The target is a nucleotidyltransferase from Poribacteria bacterium.

Target sequence: MKLADIQKTLAESKDEIRREYKAEIQGIFGSYARGDFHADSDLDLLADFGESASLFDLVGLEEFLEAQFGCKVDVVSRRALRKEVRDAVAKEMVRL

Starting binder sequence: MSKKERLRKFIEIIKNGDEEGFEEAVEFIKALVEKMGINEDVDPFYEERDFEGFYKFVAKQTGLASR

A model of the two together, with the target as the first chain:
Amino acid sequence: MKLADIQKTLAESKDEIRREYKAEIQGIFGSYARGDFHADSDLDLLADFGESASLFDLVGLEEFLEAQFGCKVDVVSRRALRKEVRDAVAKEMVRL
Amino acid sequence: MSKKERLRKFIEIIKNGDEEGFEEAVEFIKALVEKMGINEDVDPFYEERDFEGFYKFVAKQTGLASR
């Protein structure tokens, strides 16, 4: 699956993701953003979660996207990024 | 088993004080807590075998604790 196809699907699902999972995907990082992914690579996504979001919203979102993309999806909240990796993620991230 | 069903299963393990499954439940929940950016250390719950404290924490983070 190409990066552009992933970006298109995320853009098309934006309203559903916000409504059903209280989240907004900010971008793609990791191996998919760098272009060095394999068939078994995780799709790493950075997201903002609303204040009322729960752990069920996180797992639900990952599960929904895994069904869409057919690969393991790892969603990380923007506030979860440690200081020491924030710049690296920002540099490599493919923004939606 | 879906990720949601796994989360529900681990919540039940914690609620019931199922010692056999407790370590795996801590590992699963810890990964979610970290990804969500919840600034709480869950390791003491495992180290102290604090089932009740961990259930209260998880219930808060999953919306099961309404009060």
């Amino acid at each position: 699956m190409k990066l552009a196809d992933i970006q298109k699907t995320l853009a098309e699902s934006k309203d559903e993701i916000r409504r059903e999972y209280k989240a907004e995907i900010q971008g793609i990082f990791g191996s998919y953003a760098r272009g060095d992914f394999h068939a078994d690579s995780d799709l790493d996504l950075l997201a903002d979660f609303g204040e009322s979001a729960s752990l069920f919203d996180l797992v639900g979102l990952e599960e929904f996207l895994e069904a869409q993309f057919g690969c393991k999806v790892d969603v990380v909240s923007r506030r979860a990024l440690r200081k020491e990796v924030r710049d690296a993620v920002a540099k490599e991230m493919v923004r939606l | 088993m879906s990720k949601k069903e796994r989360l529900r299963k681990f919540i039940e393990i914690i609620k019931n004080g199922d010692e056999e499954g407790f370590e795996e439940a801590v590992e699963f929940i810890k990964a979610l807590v970290e990804k969500m950016g919840i600034n709480e250390d869950v390791d003491p719950f495992y180290e102290e075998r604090d089932f009740e404290g961990f259930y209260k924490f998880v219930a808060k983070q999953t919306g099961l604790a309404s009060r």

All structures and effects described here are computed, and none was measured by experiment.

## Variant 1

What does K4R+A59M do, in helices 1 and 4 of the binder?

Result: The variant is predicted to bind more tightly and becomes the parent sequence. Binder K4 only grazes the target, whereas R4 lies against target V59 and G60 and forms a salt bridge with target E63. Binder L64 also gains contact with target F56. Position 59 makes no lasting contact either way, so arginine's reach is a plausible explanation, though it is not tested alone.

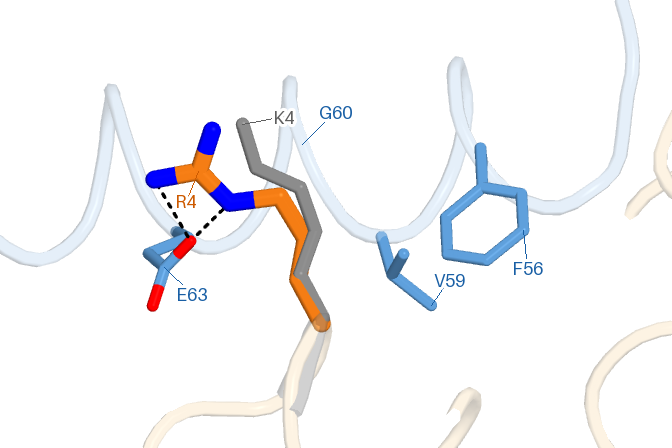
K4R near target F56, V59, G60 and E63, with the old side chain gray, the new one orange and target residues blue. The close-ups each come from a single predicted structure, whose polar contacts are dashed; only those that persist from model to model count as bonds in the text.

## Variant 2

How does the binder respond to K3H+L7I+E34Q+M36S, spread over helices 1 and 2?

Result: Predicted binding is much weaker. H3 lacks the salt bridges of K3 to target E62 and E66, and I7 trades target L55 for V59. Serine is too small to replace M36 against target F49, A53, L55 and L58, while position 34 stays peripheral. Both charge pairing and hydrophobic burial probably suffer.

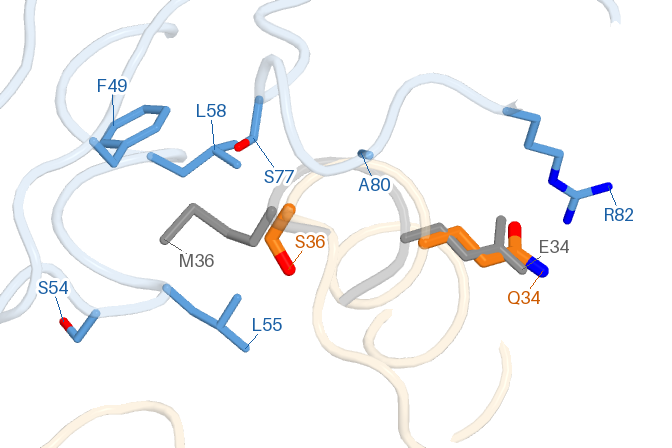
M36S and E34Q with target F49, S54, L55, L58, S77, A80 and R82.

## Variant 3

What happens with L7I+M36V, where both positions stay hydrophobic?

Result: The pair is predicted to be severely damaging. I7 again loses target L55, and V36 retains target L55 and L58 but falls short of F49 and A53. Both new residues branch close to the backbone, which suggests that shape and reach matter as well as hydrophobicity.

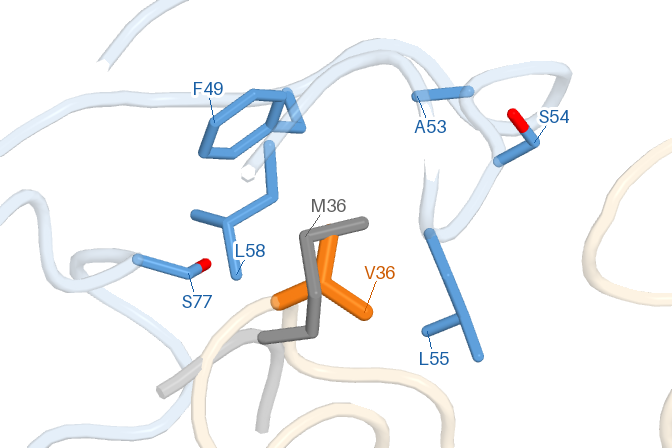
M36V with target F49, A53, S54, L55, L58 and S77.

## Variant 4

What follows from K9Y+G17E, in helix 1 and the loop after it?

Result: These substitutions are predicted to be advantageous, and both join the parent sequence. Neither position holds a contact with the target before or after, so the interface does not explain the gain. An effect on the binder's own fold is possible.

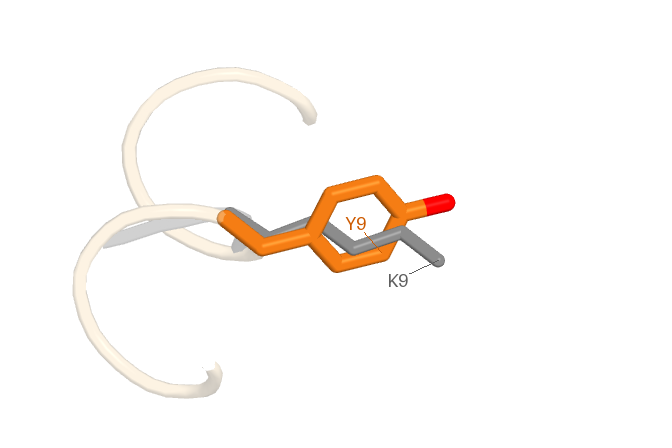
K9Y, with no target residue close enough to be drawn.

## Variant 5

How does R4G+L7N+I11V+Q61H fare, in helices 1 and 4?

Result: It is predicted to bind far more weakly. Binder positions 4, 7 and 11 all lose their hold on the patch formed by target L55, F56, V59 and G60. H61 preserves both the side-chain contact and the backbone hydrogen bond of Q61 with target L55. The smaller or more polar side chains on helix 1 are therefore the likelier cause.

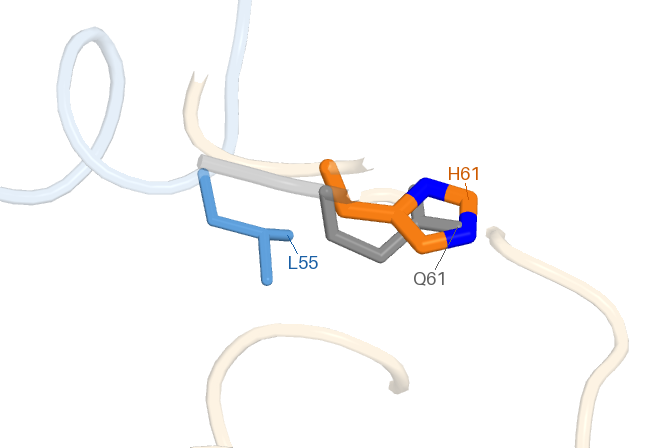
Q61H beside target L55.

## Variant 6

What is the effect of L7F+I29M+G63Y+L64F, in helices 1 and 2 and the binder's tail?

Result: The predicted damage is large. F7 touches target V59 as well as L55 and F56, but M29, Y63 and F64 make no lasting contact. Binder I11 and position 64 lose target F56, and binder L32 and T62 lose target L55. The added bulk may disturb how neighbouring side chains fit around these two residues.

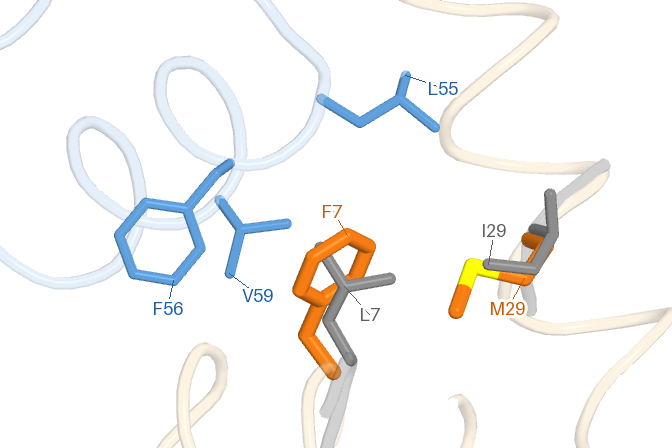
L7F and I29M with target L55, F56 and V59.

## Variant 7

Where does K3E+E34Q leave the binder, with a charge reversed on helix 1 and another removed on helix 2?

Result: The variant is predicted to bind more weakly. E3 still touches target V59, but the salt bridges to target E62 and E66 and the hydrogen bond to the backbone of target V73 are gone. Position 34 only brushes target A80 in either form. Placing an acid beside target glutamates is the probable cost.

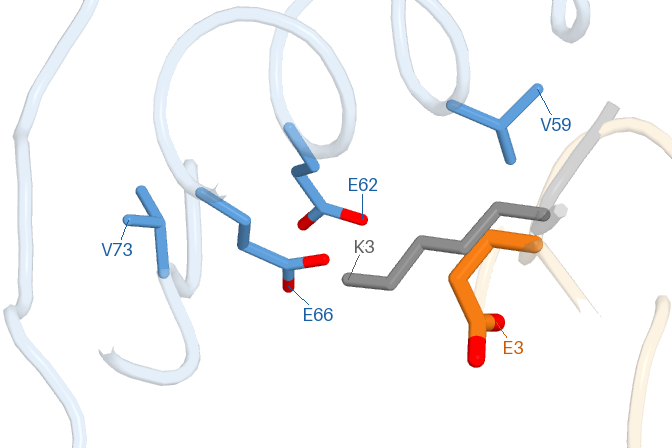
K3E with target V59, E62, E66 and V73.

## Variant 8

What about I11T+Q61E, in helices 1 and 4?

Result: This pair is predicted to be damaging. The smaller, polar T11 gives up the contact of I11 with target F56. E61 meets target L55 as Q61 does, backbone hydrogen bond included. The contacts thus point to lost cover for the aromatic ring, although the new charge at 61 may contribute.

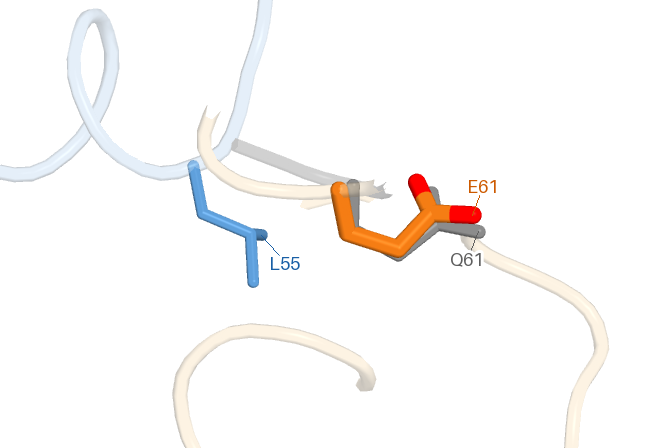
Q61E beside target L55.

## Variant 9

What comes of R8A+I29L, in helices 1 and 2?

Result: Binding is predicted to weaken greatly. Binder R8 rests against target F56, which A8 can hardly reach, and binder R4 shifts from target V59 and G60 toward F56. Position 29 remains at the fringe of target L55. Arginine's long side chain may be useful here as a cover for the ring, but an effect of L29 on the fold cannot be excluded.

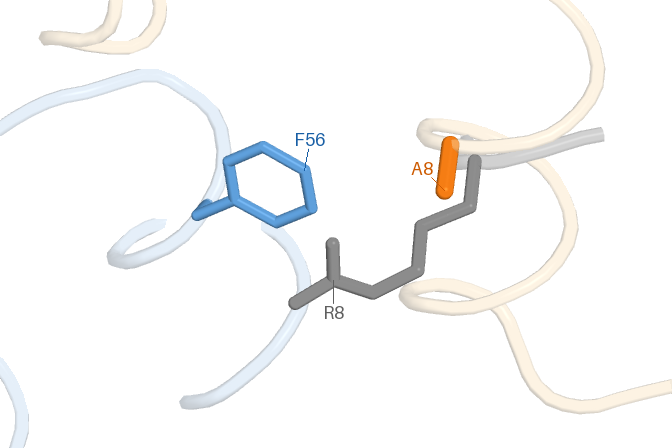
R8A beside target F56.

## Variant 10

How does A31E+K56R, in helices 2 and 4, compare with the parent sequence?

Result: The pair is predicted to be tolerated, with no clear gain, and is not carried forward. Binder position 56 stays clear of the target. E31 brings a negative charge near target D74, where A31 has no contact, yet any repulsion appears small or offset.

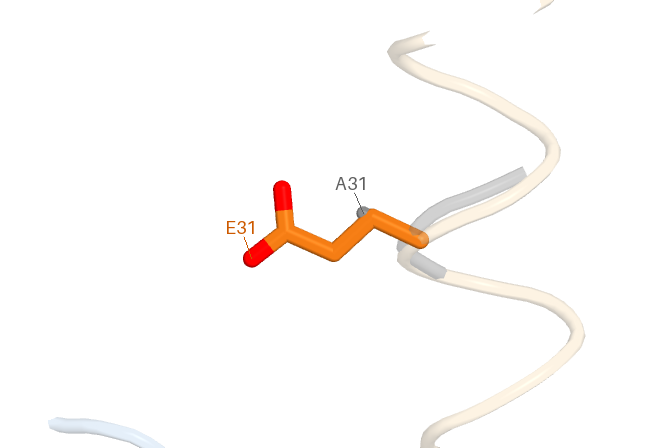
A31E, with no target residue close enough to be drawn.

## Variant 11

What does L7A+V33R+K35P+I38E do, across helices 1 and 2 and the following loop?

Result: The variant is predicted to bind much more weakly, and it cannot be placed reliably on the target. In the parent sequence, K35 lies against target L58 and V76, pairs with E62 and D74, and makes a backbone hydrogen bond with S77. Proline has no charge and tends to break helices. A7 also shortens a hydrophobic contact residue, while R33 and E38 put charges at positions bordering target L55, so several causes are plausible.

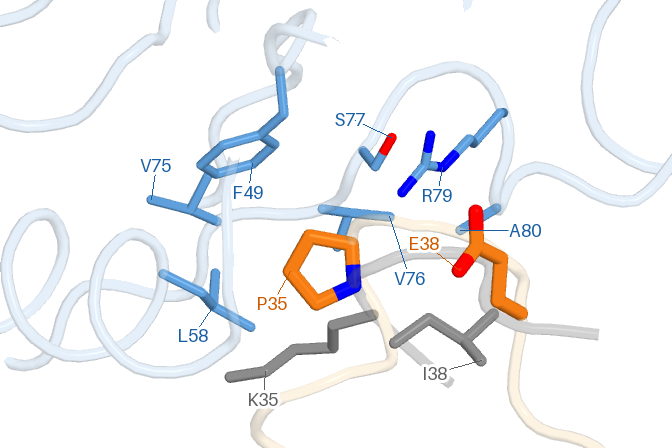
K35P and I38E laid onto the earlier design's pose, with target F49, L58, V75, V76, S77, R79 and A80.

## Variant 12

And S2L+L7E+E34D+M36V, at the binder's N-terminus and in helices 1 and 2?

Result: Severe damage is predicted, and the modelled arrangement is too uncertain to assign contacts. Leucine lacks the hydroxyl of S2, which in the parent sequence hydrogen-bonds to target E63. E7 puts a charge where L7 meets target L55 and F56, and V36 shortens the methionine. These changes probably matter more than D34 at the edge of the site.

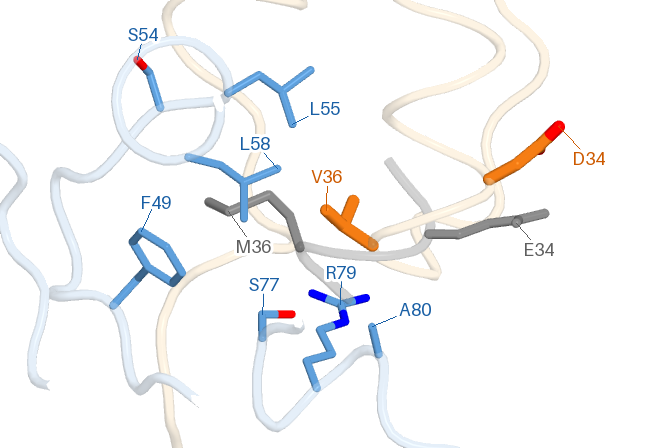
M36V and E34D with target F49, S54, L55, L58, S77, R79 and A80.

## Variant 13

What is the outcome of R4K+M36L, in helices 1 and 2?

Result: Predicted binding is about unchanged, and the parent sequence stays. K4 contacts target G60 and E63, where R4 contacts V59 and G60. L36 gives up target A53 and L58 but keeps F49 and L55, adds S54, and makes backbone hydrogen bonds with S77 and R79. Unlike serine or valine, leucine reaches target F49, which may be why it can stand in for methionine.

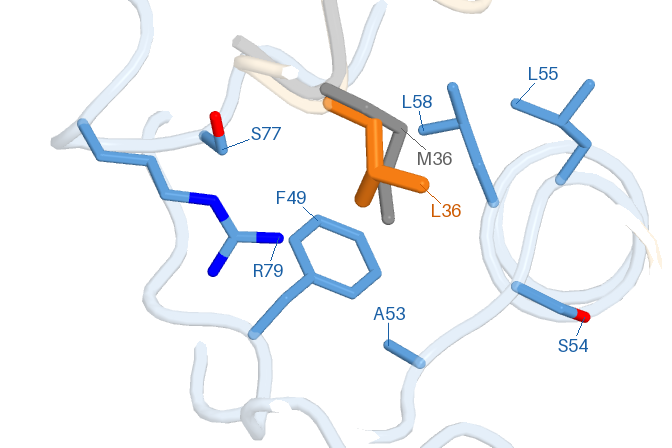
M36L with target F49, A53, S54, L55, L58, S77 and R79.

## Variant 14

How does the end of helix 2 take M36Y+G37Q?

Result: The variant is predicted to bind far more weakly. Y36 keeps target F49, L55 and L58 and adds hydrogen bonds to target R79 and the backbone of A53 and S54, while Q37 only skims target R79 and A80. These contacts do not explain the loss. The rigid ring may fit poorly, or the loop may need glycine's backbone freedom.

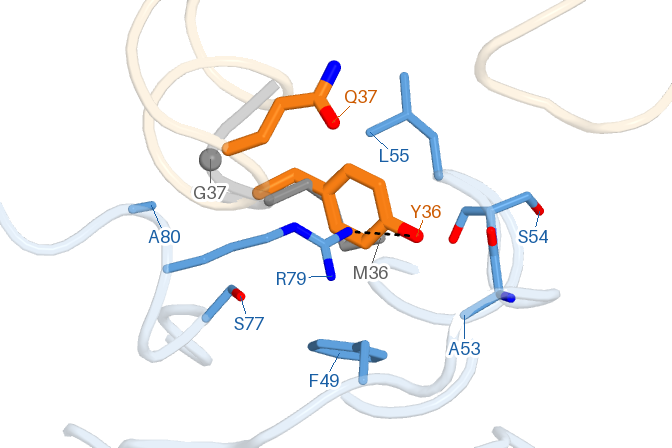
M36Y and G37Q with target F49, A53, S54, L55, S77, R79 and A80.

## Variant 15

What does R4K+D18N+N39P+D43E change, in helices 1 and 3 and two loops?

Result: The set is predicted to be tolerated, without improvement, and is not kept. Like R4, K4 lies against target V59 and G60, and it also contacts target E63. Positions 18, 39 and 43 remain off the interface. Lysine and arginine seem roughly interchangeable in this background.

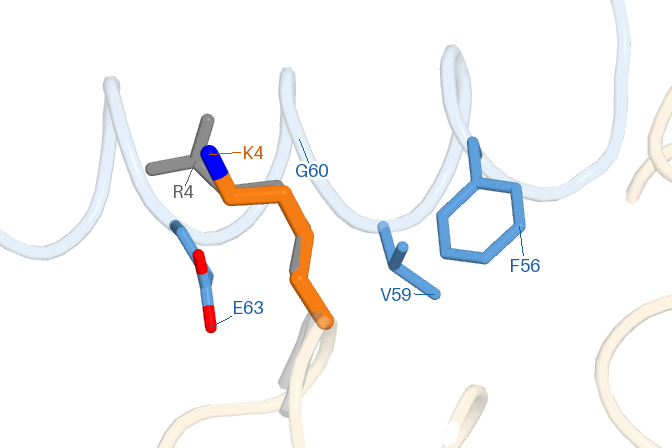
R4K with target F56, V59, G60 and E63.

## Variant 16

What happens to helices 1 and 2 with R4E+R8G+I11T+L32G?

Result: Much weaker binding is predicted, and the binder shifts on the target. Positions 4, 8 and 11 lose their contacts, and binder R6 and F10 meet target F56 instead. G32 has no side chain to replace L32 against target L55, L58 and V59. Lost packing and helix-weakening glycines probably act together.

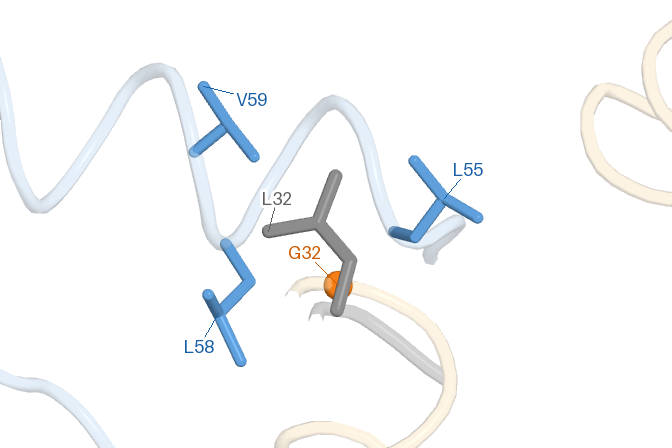
L32G with target L55, L58 and V59.

## Variant 17

How does R4N+E23K+A31E+K60I fare, in helices 1, 2 and 4?

Result: It is predicted to bind more tightly and becomes the parent sequence. N4 touches target F56 in place of V59 and G60, so position 4 does not seem to require a positive charge. E31 again sits near target D74, and positions 23 and 60 stay away from the target. The contacts give no clear reason for the gain, and no single substitution can be credited.

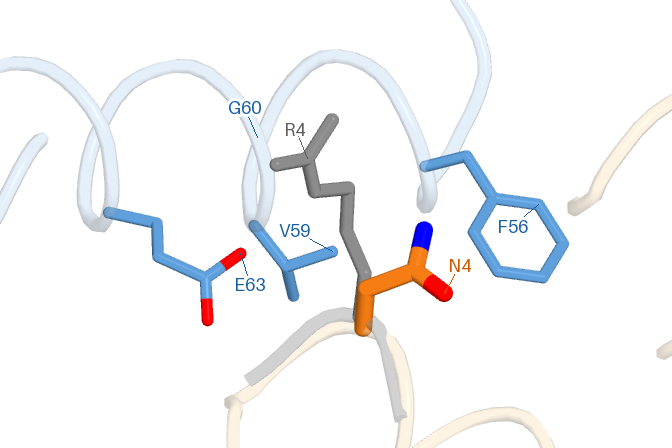
R4N with target F56, V59, G60 and E63.

## Variant 18

What is the effect of N4Q+L7H+I11L+M36D, in helices 1 and 2?

Result: The combination is predicted to be highly damaging, and no dependable binding arrangement emerges. In the parent sequence, positions 4, 7 and 11 all touch target F56, and M36 lies among hydrophobic target residues. Q4 and L11 are conservative changes, so the polar H7 and charged D36 are the likelier causes.

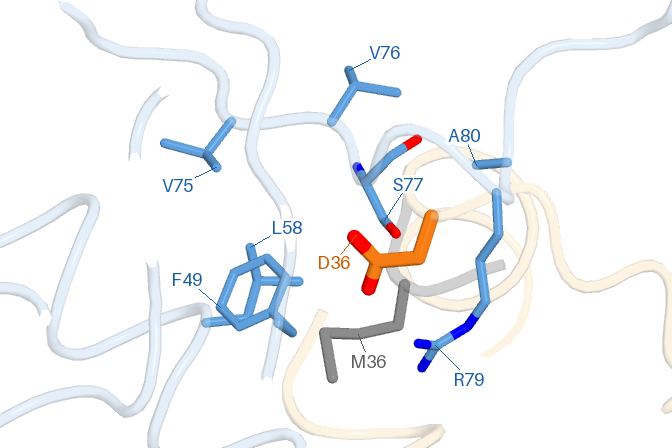
M36D laid onto the earlier design's pose, with target F49, L58, V75, V76, S77, R79 and A80.

## The resulting design

The best design is variant 17, which differs from the start by K4N+K9Y+G17E+E23K+A31E+A59M+K60I. It is predicted to bind much more tightly than the start, with a confidently modelled interface.

Final binder sequence: MSKNERLRYFIEIIKNEDEEGFKEAVEFIKELVEKMGINEDVDPFYEERDFEGFYKFVMIQTGLASR

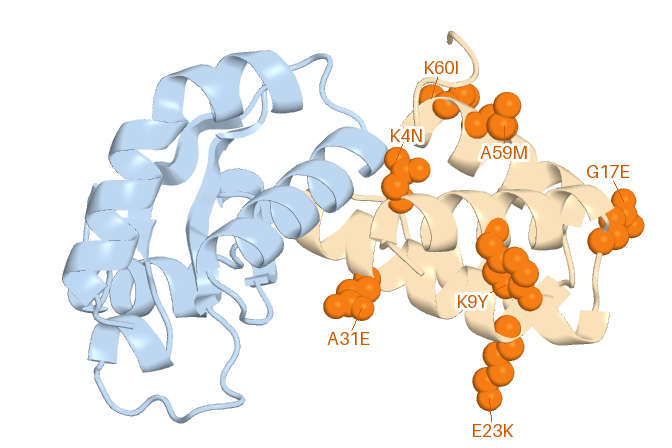
The final complex, with the target pale blue, the binder pale orange and the side chains that differ from the start as orange spheres.

## What this target wants

The predictions favor close cover of the hydrophobic patch at target L55, F56, L58 and V59. Binder L7, I11 and L32 supply aliphatic side chains, supported by R8, T62 and L64 around target F56. Position 36 suits a flexible hydrophobic residue, methionine or leucine, long enough to reach target F49.

At the acidic rim, they favor lysine at binder position 3 for target E62 and E66, and at position 35 for target E62 and D74. The binder also retains a hydrogen bond from S2 to target E63, and backbone bonds from positions 35, 36 and 61 to target S77, R79 and L55. Position 4 accepts lysine, arginine or asparagine, and most of the retained substitutions lie away from the target.

The predictions argue against shrinking the hydrophobic contact residues or making them polar, against an acid at position 3, and against glycine or proline in the contacting helices. Variants with aromatic residues at 7 or 36 also fare poorly despite added contacts. Because every variant combines substitutions, these preferences for individual positions remain inferences.